Editing a nanobody against an ABM domain-containing protein

The starting design is a 117-residue nanobody modelled against an ABM domain-containing protein from Alphaproteobacteria.

Target: MQPDDDRGPVLIEIEYRVEPARLAEFVSALRRFKSVRQRDGAIRWDVWEDVAEPGRVVETFVVESWVEHQRQHARVTRADQLDQETLHTFQLGGRPPVVRHLLRPS

Starting nanobody: QVQLQESGGGLVQPGGSLRLSCAASGSISIILQMGWYRQAPGKQRELVAAIYSSGKIYYADSVKGRFTISRDNAKNTVYLQMNSLKPEDTAVYYCTATIFLEYDVYWGQGTQVTVSS

The predicted pose of the binder on its target:
Amino acid sequence: MQPDDDRGPVLIEIEYRVEPARLAEFVSALRRFKSVRQRDGAIRWDVWEDVAEPGRVVETFVVESWVEHQRQHARVTRADQLDQETLHTFQLGGRPPVVRHLLRPS
Amino acid sequence: QVQLQESGGGLVQPGGSLRLSCAASGSISIILQMGWYRQAPGKQRELVAAIYSSGKIYYADSVKGRFTISRDNAKNTVYLQMNSLKPEDTAVYYCTATIFLEYDVYWGQGTQVTVSS
Repeated sequence: MQPDDDRGPVLIEIEYRVEPARLAEFVSALRRFKSVRQRDGAIRWDVWEDVAEPGRVVETFVVESWVEHQRQHARVTRADQLDQETLHTFQLGGRPPVVRHLLRPS
Repeated sequence: QVQLQESGGGLVQPGGSLRLSCAASGSISIILQMGWYRQAPGKQRELVAAIYSSGKIYYADSVKGRFTISRDNAKNTVYLQMNSLKPEDTAVYYCTATIFLEYDVYWGQGTQVTVSS
């Protein structure tokens, strides 16, 4: 489910599940991917780990305009996609990371 | 932006085989992963198999050795070869596509697979 085109700012949360023993390696790879997020319009980027569930990691960032964010996807290169494929190798199981789009309440 | 069309479901006897197909159209260059879920009545959807753009493949334990997922990039189509079918494999099978960047998931409409004695 996605916001309407004229909505913003949008907080994006991406939940990963990784082996706790590989957490430091994963967080390093995710921090390297930050620049791809920033070229795609992300601000206030950060990464969080769940204190109650080892290996649960949440990547968060804000995009100011949903429609502009969607347009910026066209700038993603094959090299960026390969970098994201590397991130996904850490994801446990076959399921993709869970993504949520959050808006400020009106 | 991604449309998925499934085909190949049907009725088959135990021990038989079926091959499911899922053709992707639209913004296919953004697909990170395609996969198959199944849902039996009264049960939650479960991931059966997935294939990533890198070529990495995942299978659920319940289908390893019996099911094979494959991809034809020229046709943007993913296949699930289901061999040695059991009544427990009876479900609606859904094709999925997960896209690059933010992992949005697109779902097919589902195709019924029925394994009956």

Numbering is sequential along each chain, with no antibody scheme applied. All structures and effects on binding here come from computation, not experiment.

The binder's CDR3 loop lies across the target's helices and strands, with Tyr103 reaching strand residues Ile14, Tyr16 and Val99. CDR1 and CDR2 meet the target helix bearing Gln81, Glu85 and His88, while framework Leu47 rests on the target loop at Gly94. Each round edits the best design so far, called the parent.

Round 1. Binder Leu101 touches target His73 and Val76, and binder Tyr103 lies against target Ile14, Tyr16, Pro97 and Val99, hydrogen-bonding to Gln84. Should we expect Leu101Gln + Tyr103Trp to boost binding?

Result: No, expect a decline. Gln101 bonds to target Asp40 but loses Val76 and a backbone bond to Arg37. Trp103 adds target Leu87 and His88. Burying a polar amide may be costly, though either edit could be responsible.

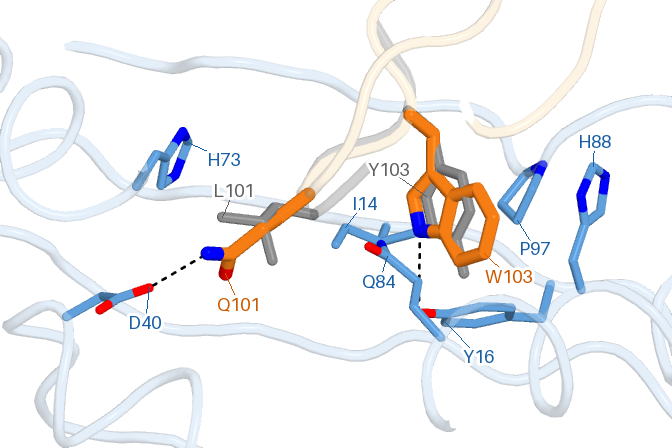
Leu101Gln + Tyr103Trp near target Tyr16, Asp40 and His73, with old side chains gray, new ones orange and target residues blue. In every panel, a dashed line is a polar contact in that particular model; a bond that most other predictions lack is treated as absent in the text.

Round 2. Besides its packing, binder Leu101 makes backbone hydrogen bonds to target Arg37 and Gln84. What happens to predicted affinity with Leu101His alone?

Result: It falls. Binder His101 keeps both bonds, adds one to target Asp40 and touches Phe33, Val76 and Asp80, but leaves His73. The added bond probably fails to repay stripping water from a polar ring.

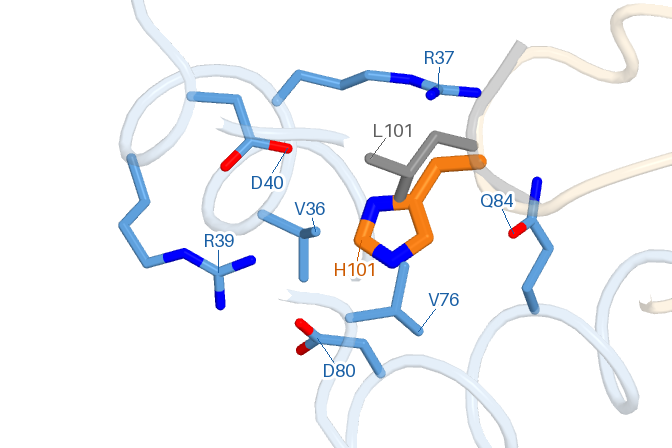
Leu101His beside target Arg37, Asp40, Val76 and Gln84.

Round 3. In CDR2, binder Tyr58 rests on target Gly93 and Gly94. Is Tyr58Val expected to increase affinity?

Result: No, essentially no change is expected, so the parent stays. Val58 has no lasting contact with the target, which suggests the ring contributes little at this edge.

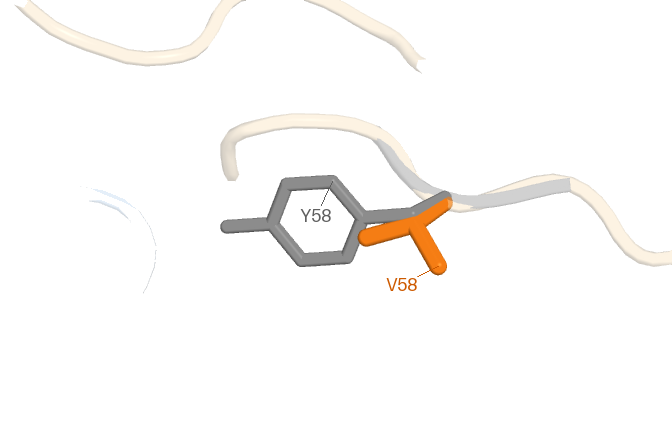
Tyr58Val, with the old binder laid onto the new pose and no target residue close enough to draw.

Round 4. Binder Leu101 sits against target His73 and Val76, while Glu102 touches target Phe61 and hydrogen-bonds to His69. Should we expect Leu101Phe + Glu102Leu to boost binding?

Result: Yes, a boost is likely, and this becomes the parent. Phe101 keeps its backbone bonds and contacts target Phe33, Val36, Asp40 and His73. Leu102 settles against target Trp66. Nonpolar side chains plausibly suit these aromatic surroundings better than a carboxylate does, but the two edits' shares cannot be separated.

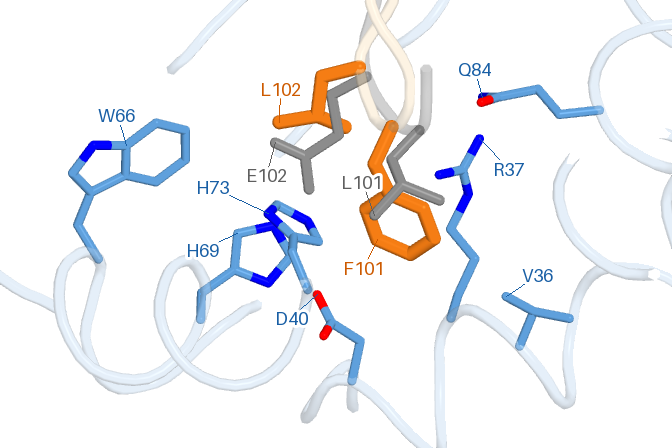
Leu101Phe + Glu102Leu among target Val36, Asp40, Trp66 and His73.

Round 5. At the base of CDR3, binder Thr98 touches target Pro96. What happens to predicted affinity when Thr98Leu is introduced?

Result: It rises, and Leu98 joins the parent. Leucine keeps target Pro96 and also reaches His88, probably filling the space between their rings. Elsewhere, binder Arg45 gains a backbone hydrogen bond to target Arg95.

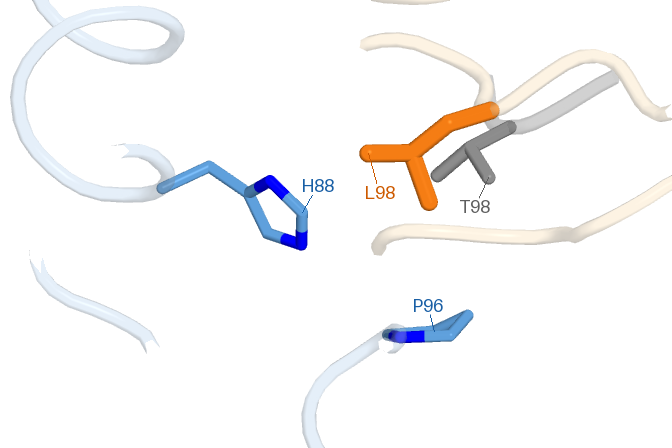
Thr98Leu with target His88 and Pro96.

Round 6. Binder Tyr103 now hydrogen-bonds to target Tyr16 and nestles among Ile14, Gln84, His88, Pro97 and Val99. Is Tyr103Asp expected to increase affinity?

Result: No, a large decrease is expected. The pose shifts, and Asp103 ends up by target Trp66, bonding to His69, His73 and His101. A short, charged side chain presumably cannot replace the ring in its largely nonpolar pocket.

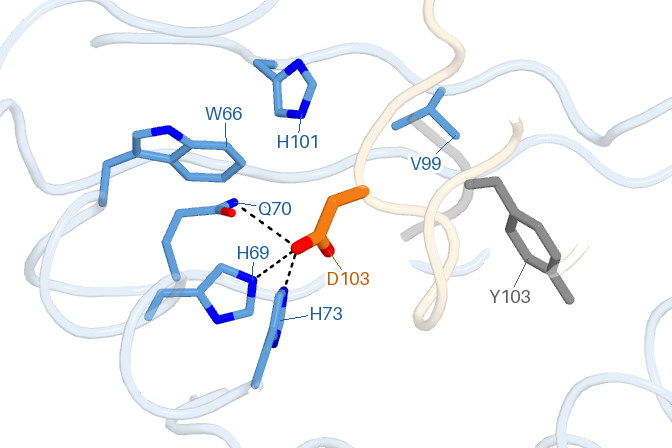
Tyr103Asp near target Trp66, His69 and His73, with the old binder laid onto the new pose.

Round 7. Binder Leu98 spans target His88 and Pro96. Should we expect Leu98Trp to boost binding?

Result: No, expect a steep decline. Trp98 adds target Gly94, Arg95 and Pro97, but binder Ile30 and Leu32 lose contact with target Gln81. The bulky ring may push CDR1 out of place, so touching more residues need not mean a better fit.

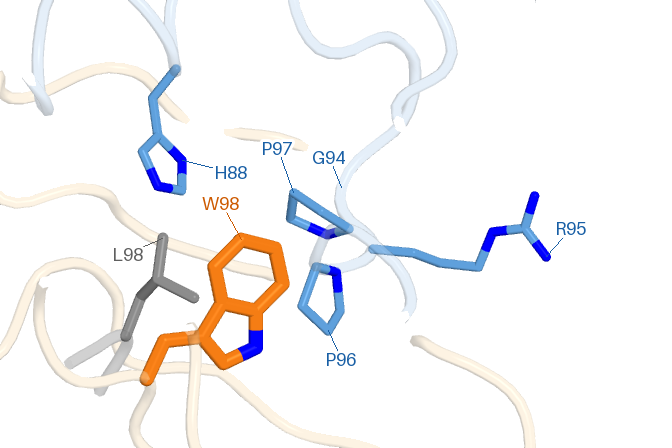
Leu98Trp against target His88 and the Gly94 to Pro97 loop.

Round 8. Binder Phe100 covers target Phe33, Val76, Asp80, Gln81 and Gln84, while Phe101 meets target Arg37, Asp40, His69 and His73. What happens to predicted affinity with Phe100Leu + Phe101Leu?

Result: It holds about steady, and the parent stays. Leu100 retains only target Gln81, while Leu101 touches His73 and Val76 and preserves the backbone bonds. The lost contacts cost surprisingly little, so nonpolar character may matter more here than aromaticity.

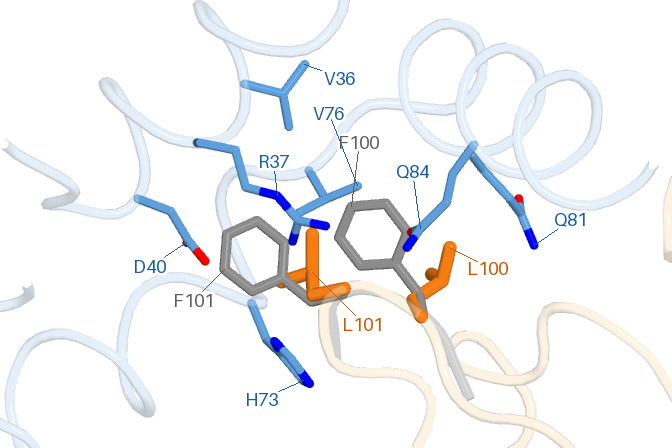
Phe100Leu + Phe101Leu near target His73, Val76 and Gln81.

Round 9. Binder Phe100 lies between target Phe33 and Val76 and the helix carrying Asp80. Is Phe100Glu expected to increase affinity?

Result: No, a large decrease is expected. Glu100 hydrogen-bonds to target Gln81 and loses the other contacts. Leucine shed those too, so the likelier problem is a negative charge near nonpolar residues and target Asp80.

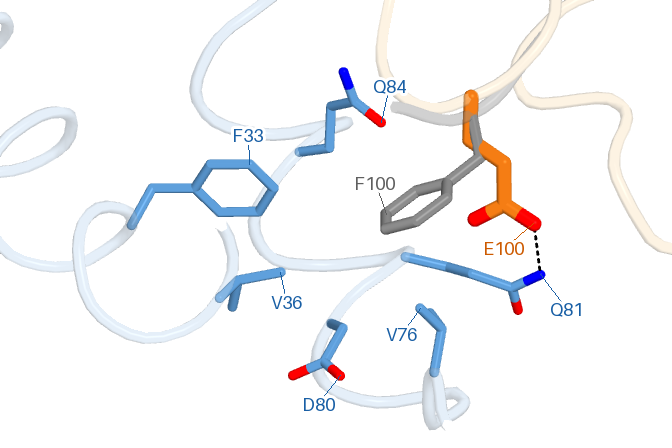
Phe100Glu with target Phe33, Val76, Asp80 and Gln81.

Round 10. Binder Phe101 leans on target Arg37, Asp40, His69 and His73, and Tyr103 occupies the pocket by target Ile14 and Tyr16. Should we expect Phe101Leu + Tyr103Trp to boost binding?

Result: No, expect a decline. Leu101 keeps only its backbone bonds, while Trp103 keeps tyrosine's partners and adds target Leu87. Leu101 was tolerated in round 8, so suspicion falls on an oversized Trp103, although that edit is not tested alone.

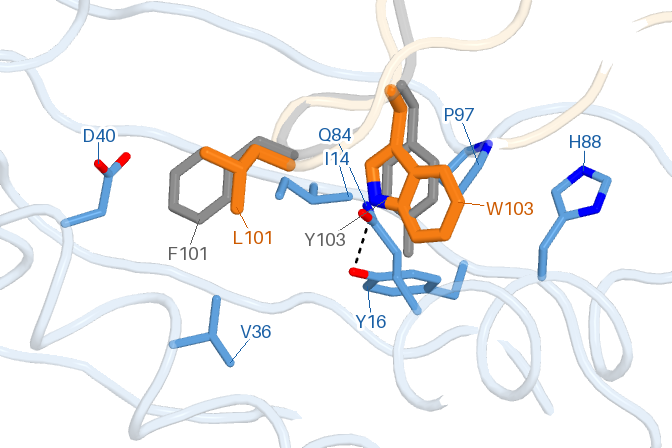
Phe101Leu + Tyr103Trp near target Ile14, Tyr16, Asp40 and His88.

Round 11. Binder Leu102 rests against target Trp66. What happens to predicted affinity when Leu102Gly is introduced?

Result: It falls sharply. Gly102 only grazes target Arg37, His73 and Val99. Removing the side chain probably leaves a gap beside Trp66 and loosens CDR3.

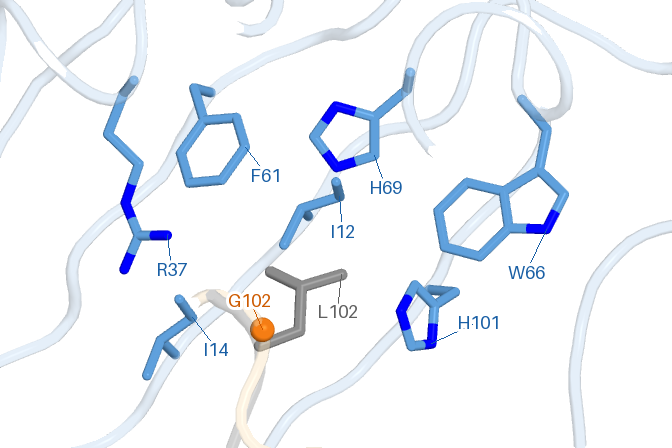
Leu102Gly amid target Arg37, Phe61, Trp66 and His69.

Round 12. Binder Leu98 touches both His88 and Pro96 of the target. Is Leu98Phe expected to increase affinity?

Result: No, a large decrease is expected. Phe98 keeps only target Pro96, and binder Arg45 loses its bond to target Arg95. Together with round 7, this suggests the space fits a branched chain better than a rigid ring.

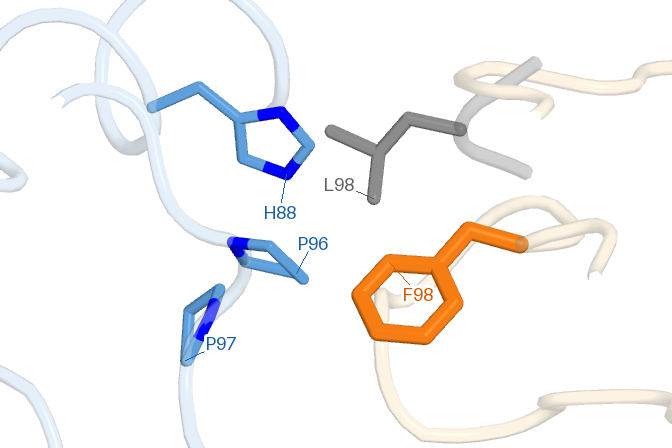
Leu98Phe beside target His88, Pro96 and Pro97.

Round 13. In CDR1, binder Leu32 lies along target Gln81, Gln84 and Glu85, while Phe101 meets target Arg37, Asp40, His69 and His73. Should we expect Leu32Ser + Phe101His to boost binding?

Result: No, expect a steep decline. Ser32 reaches only target Glu85. Binder His101 hydrogen-bonds to target His73 but loses Arg37 and Asp40. Both edits trade nonpolar surface for polarity, and round 2 suggests the histidine bears some of the cost.

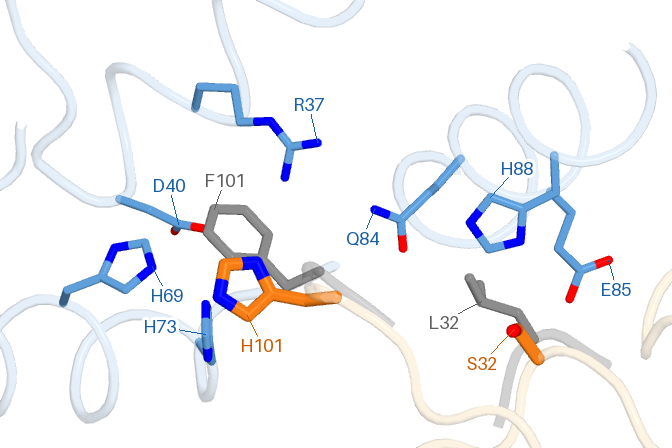
Leu32Ser + Phe101His near target His69, His73, Gln84 and Glu85.

Round 14. Binder Ser54 hydrogen-bonds to target Glu85 through both backbone and side chain, and Tyr58 touches target Gly93. What happens to predicted affinity with Ser54Asp + Tyr58Lys?

Result: It falls sharply, and the modelled placement is too uncertain to assign new contacts. Repulsion between Asp54 and target Glu85 is plausible, but Lys58 may contribute too.

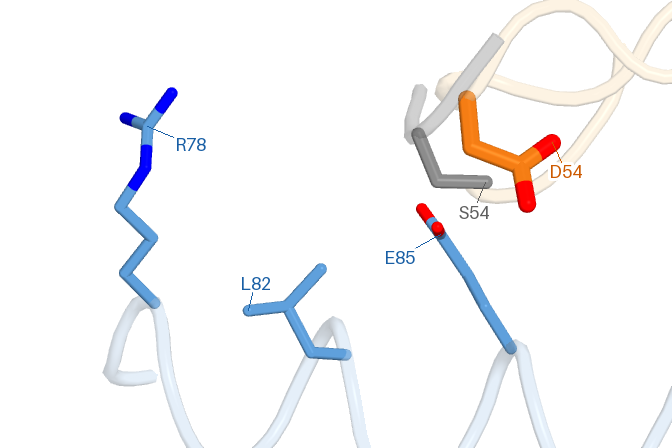
Ser54Asp with target Arg78, Leu82 and Glu85.

Round 15. Binder Leu32 covers target Gln81, Gln84 and Glu85, and Leu102 touches target Trp66. Is Leu32Tyr + Leu102Ile expected to increase affinity?

Result: No, a decrease is expected. Tyr32 leaves target Gln81 and Glu85 and hydrogen-bonds to His88, which loses its bond to binder Tyr52. Ile102 keeps target Trp66 and adds Val99 and His101. The two tyrosines may compete, though neither edit is isolated.

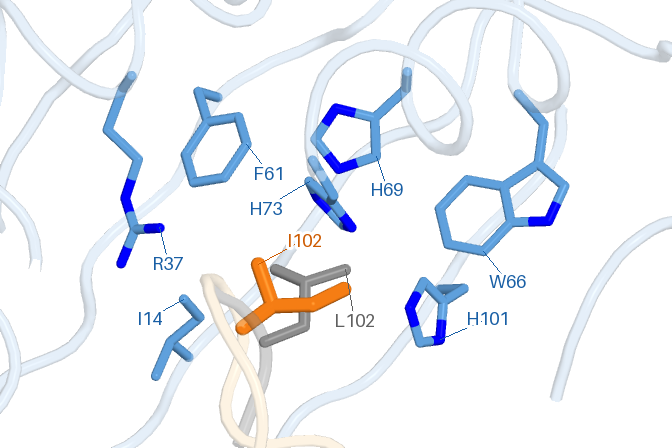
Leu102Ile among target Ile14, Phe61, Trp66 and His101.

Round 16. Binder Ser53 hydrogen-bonds to target Arg78, Gln81 and Glu85, while Val105 touches target Pro96. Should we expect Ser53His + Val105Thr to boost binding?

Result: No, expect a decline. His53 rests on target Gln81 and keeps only a backbone bond to Glu85, while Thr105 still touches Pro96. Losing the serine's hydrogen-bond network is the likelier cause, but the pairing leaves that open.

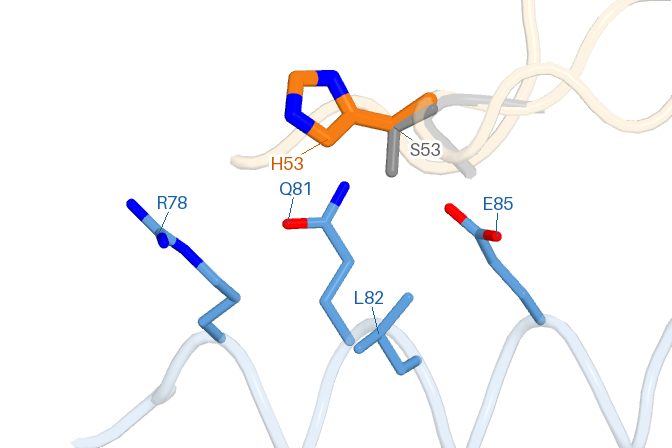
Ser53His beside target Arg78, Gln81 and Glu85.

The best design is the parent from round 5, carrying Thr98Leu + Leu101Phe + Glu102Leu. It is predicted to bind far better than the start, with a confidently modelled interface.

Final nanobody: QVQLQESGGGLVQPGGSLRLSCAASGSISIILQMGWYRQAPGKQRELVAAIYSSGKIYYADSVKGRFTISRDNAKNTVYLQMNSLKPEDTAVYYCTALIFFLYDVYWGQGTQVTVSS

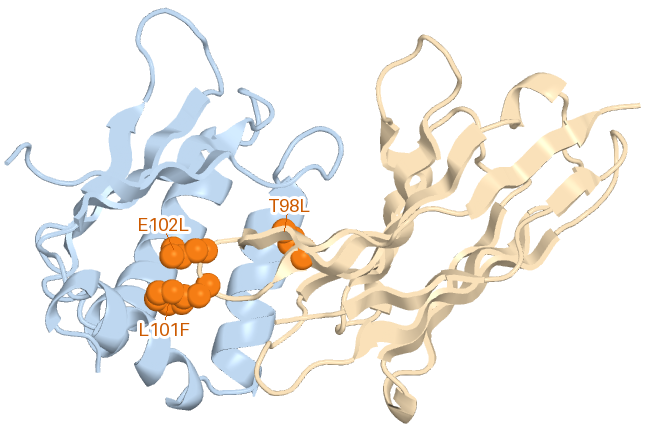
The whole final complex, with the target pale blue, the binder pale orange and side chains that differ from the start as orange spheres.

For this target, the predictions favor a nonpolar CDR3 of well-matched sizes. Binder position 98 wants leucine between target His88 and Pro96, and position 102 does well with leucine against target Trp66. Positions 100 and 101 accept paired phenylalanines or leucines, with the backbone of 101 bonded to target Arg37 and Gln84. Position 103 favors tyrosine by target Ile14 and Tyr16. On paired edits alone, they also favor keeping binder Leu32 along the target's Gln81 to Glu85 stretch, and small hydrogen-bonding serines at 53 and 54 facing Glu85. Binder Tyr58 appears to matter little.

The predictions argue against aromatic rings at binder position 98, acids at 100 or 103, histidine at 101 and glycine at 102. Less certainly, they discourage an acid at 54, glutamine at 101 and tryptophan at 103.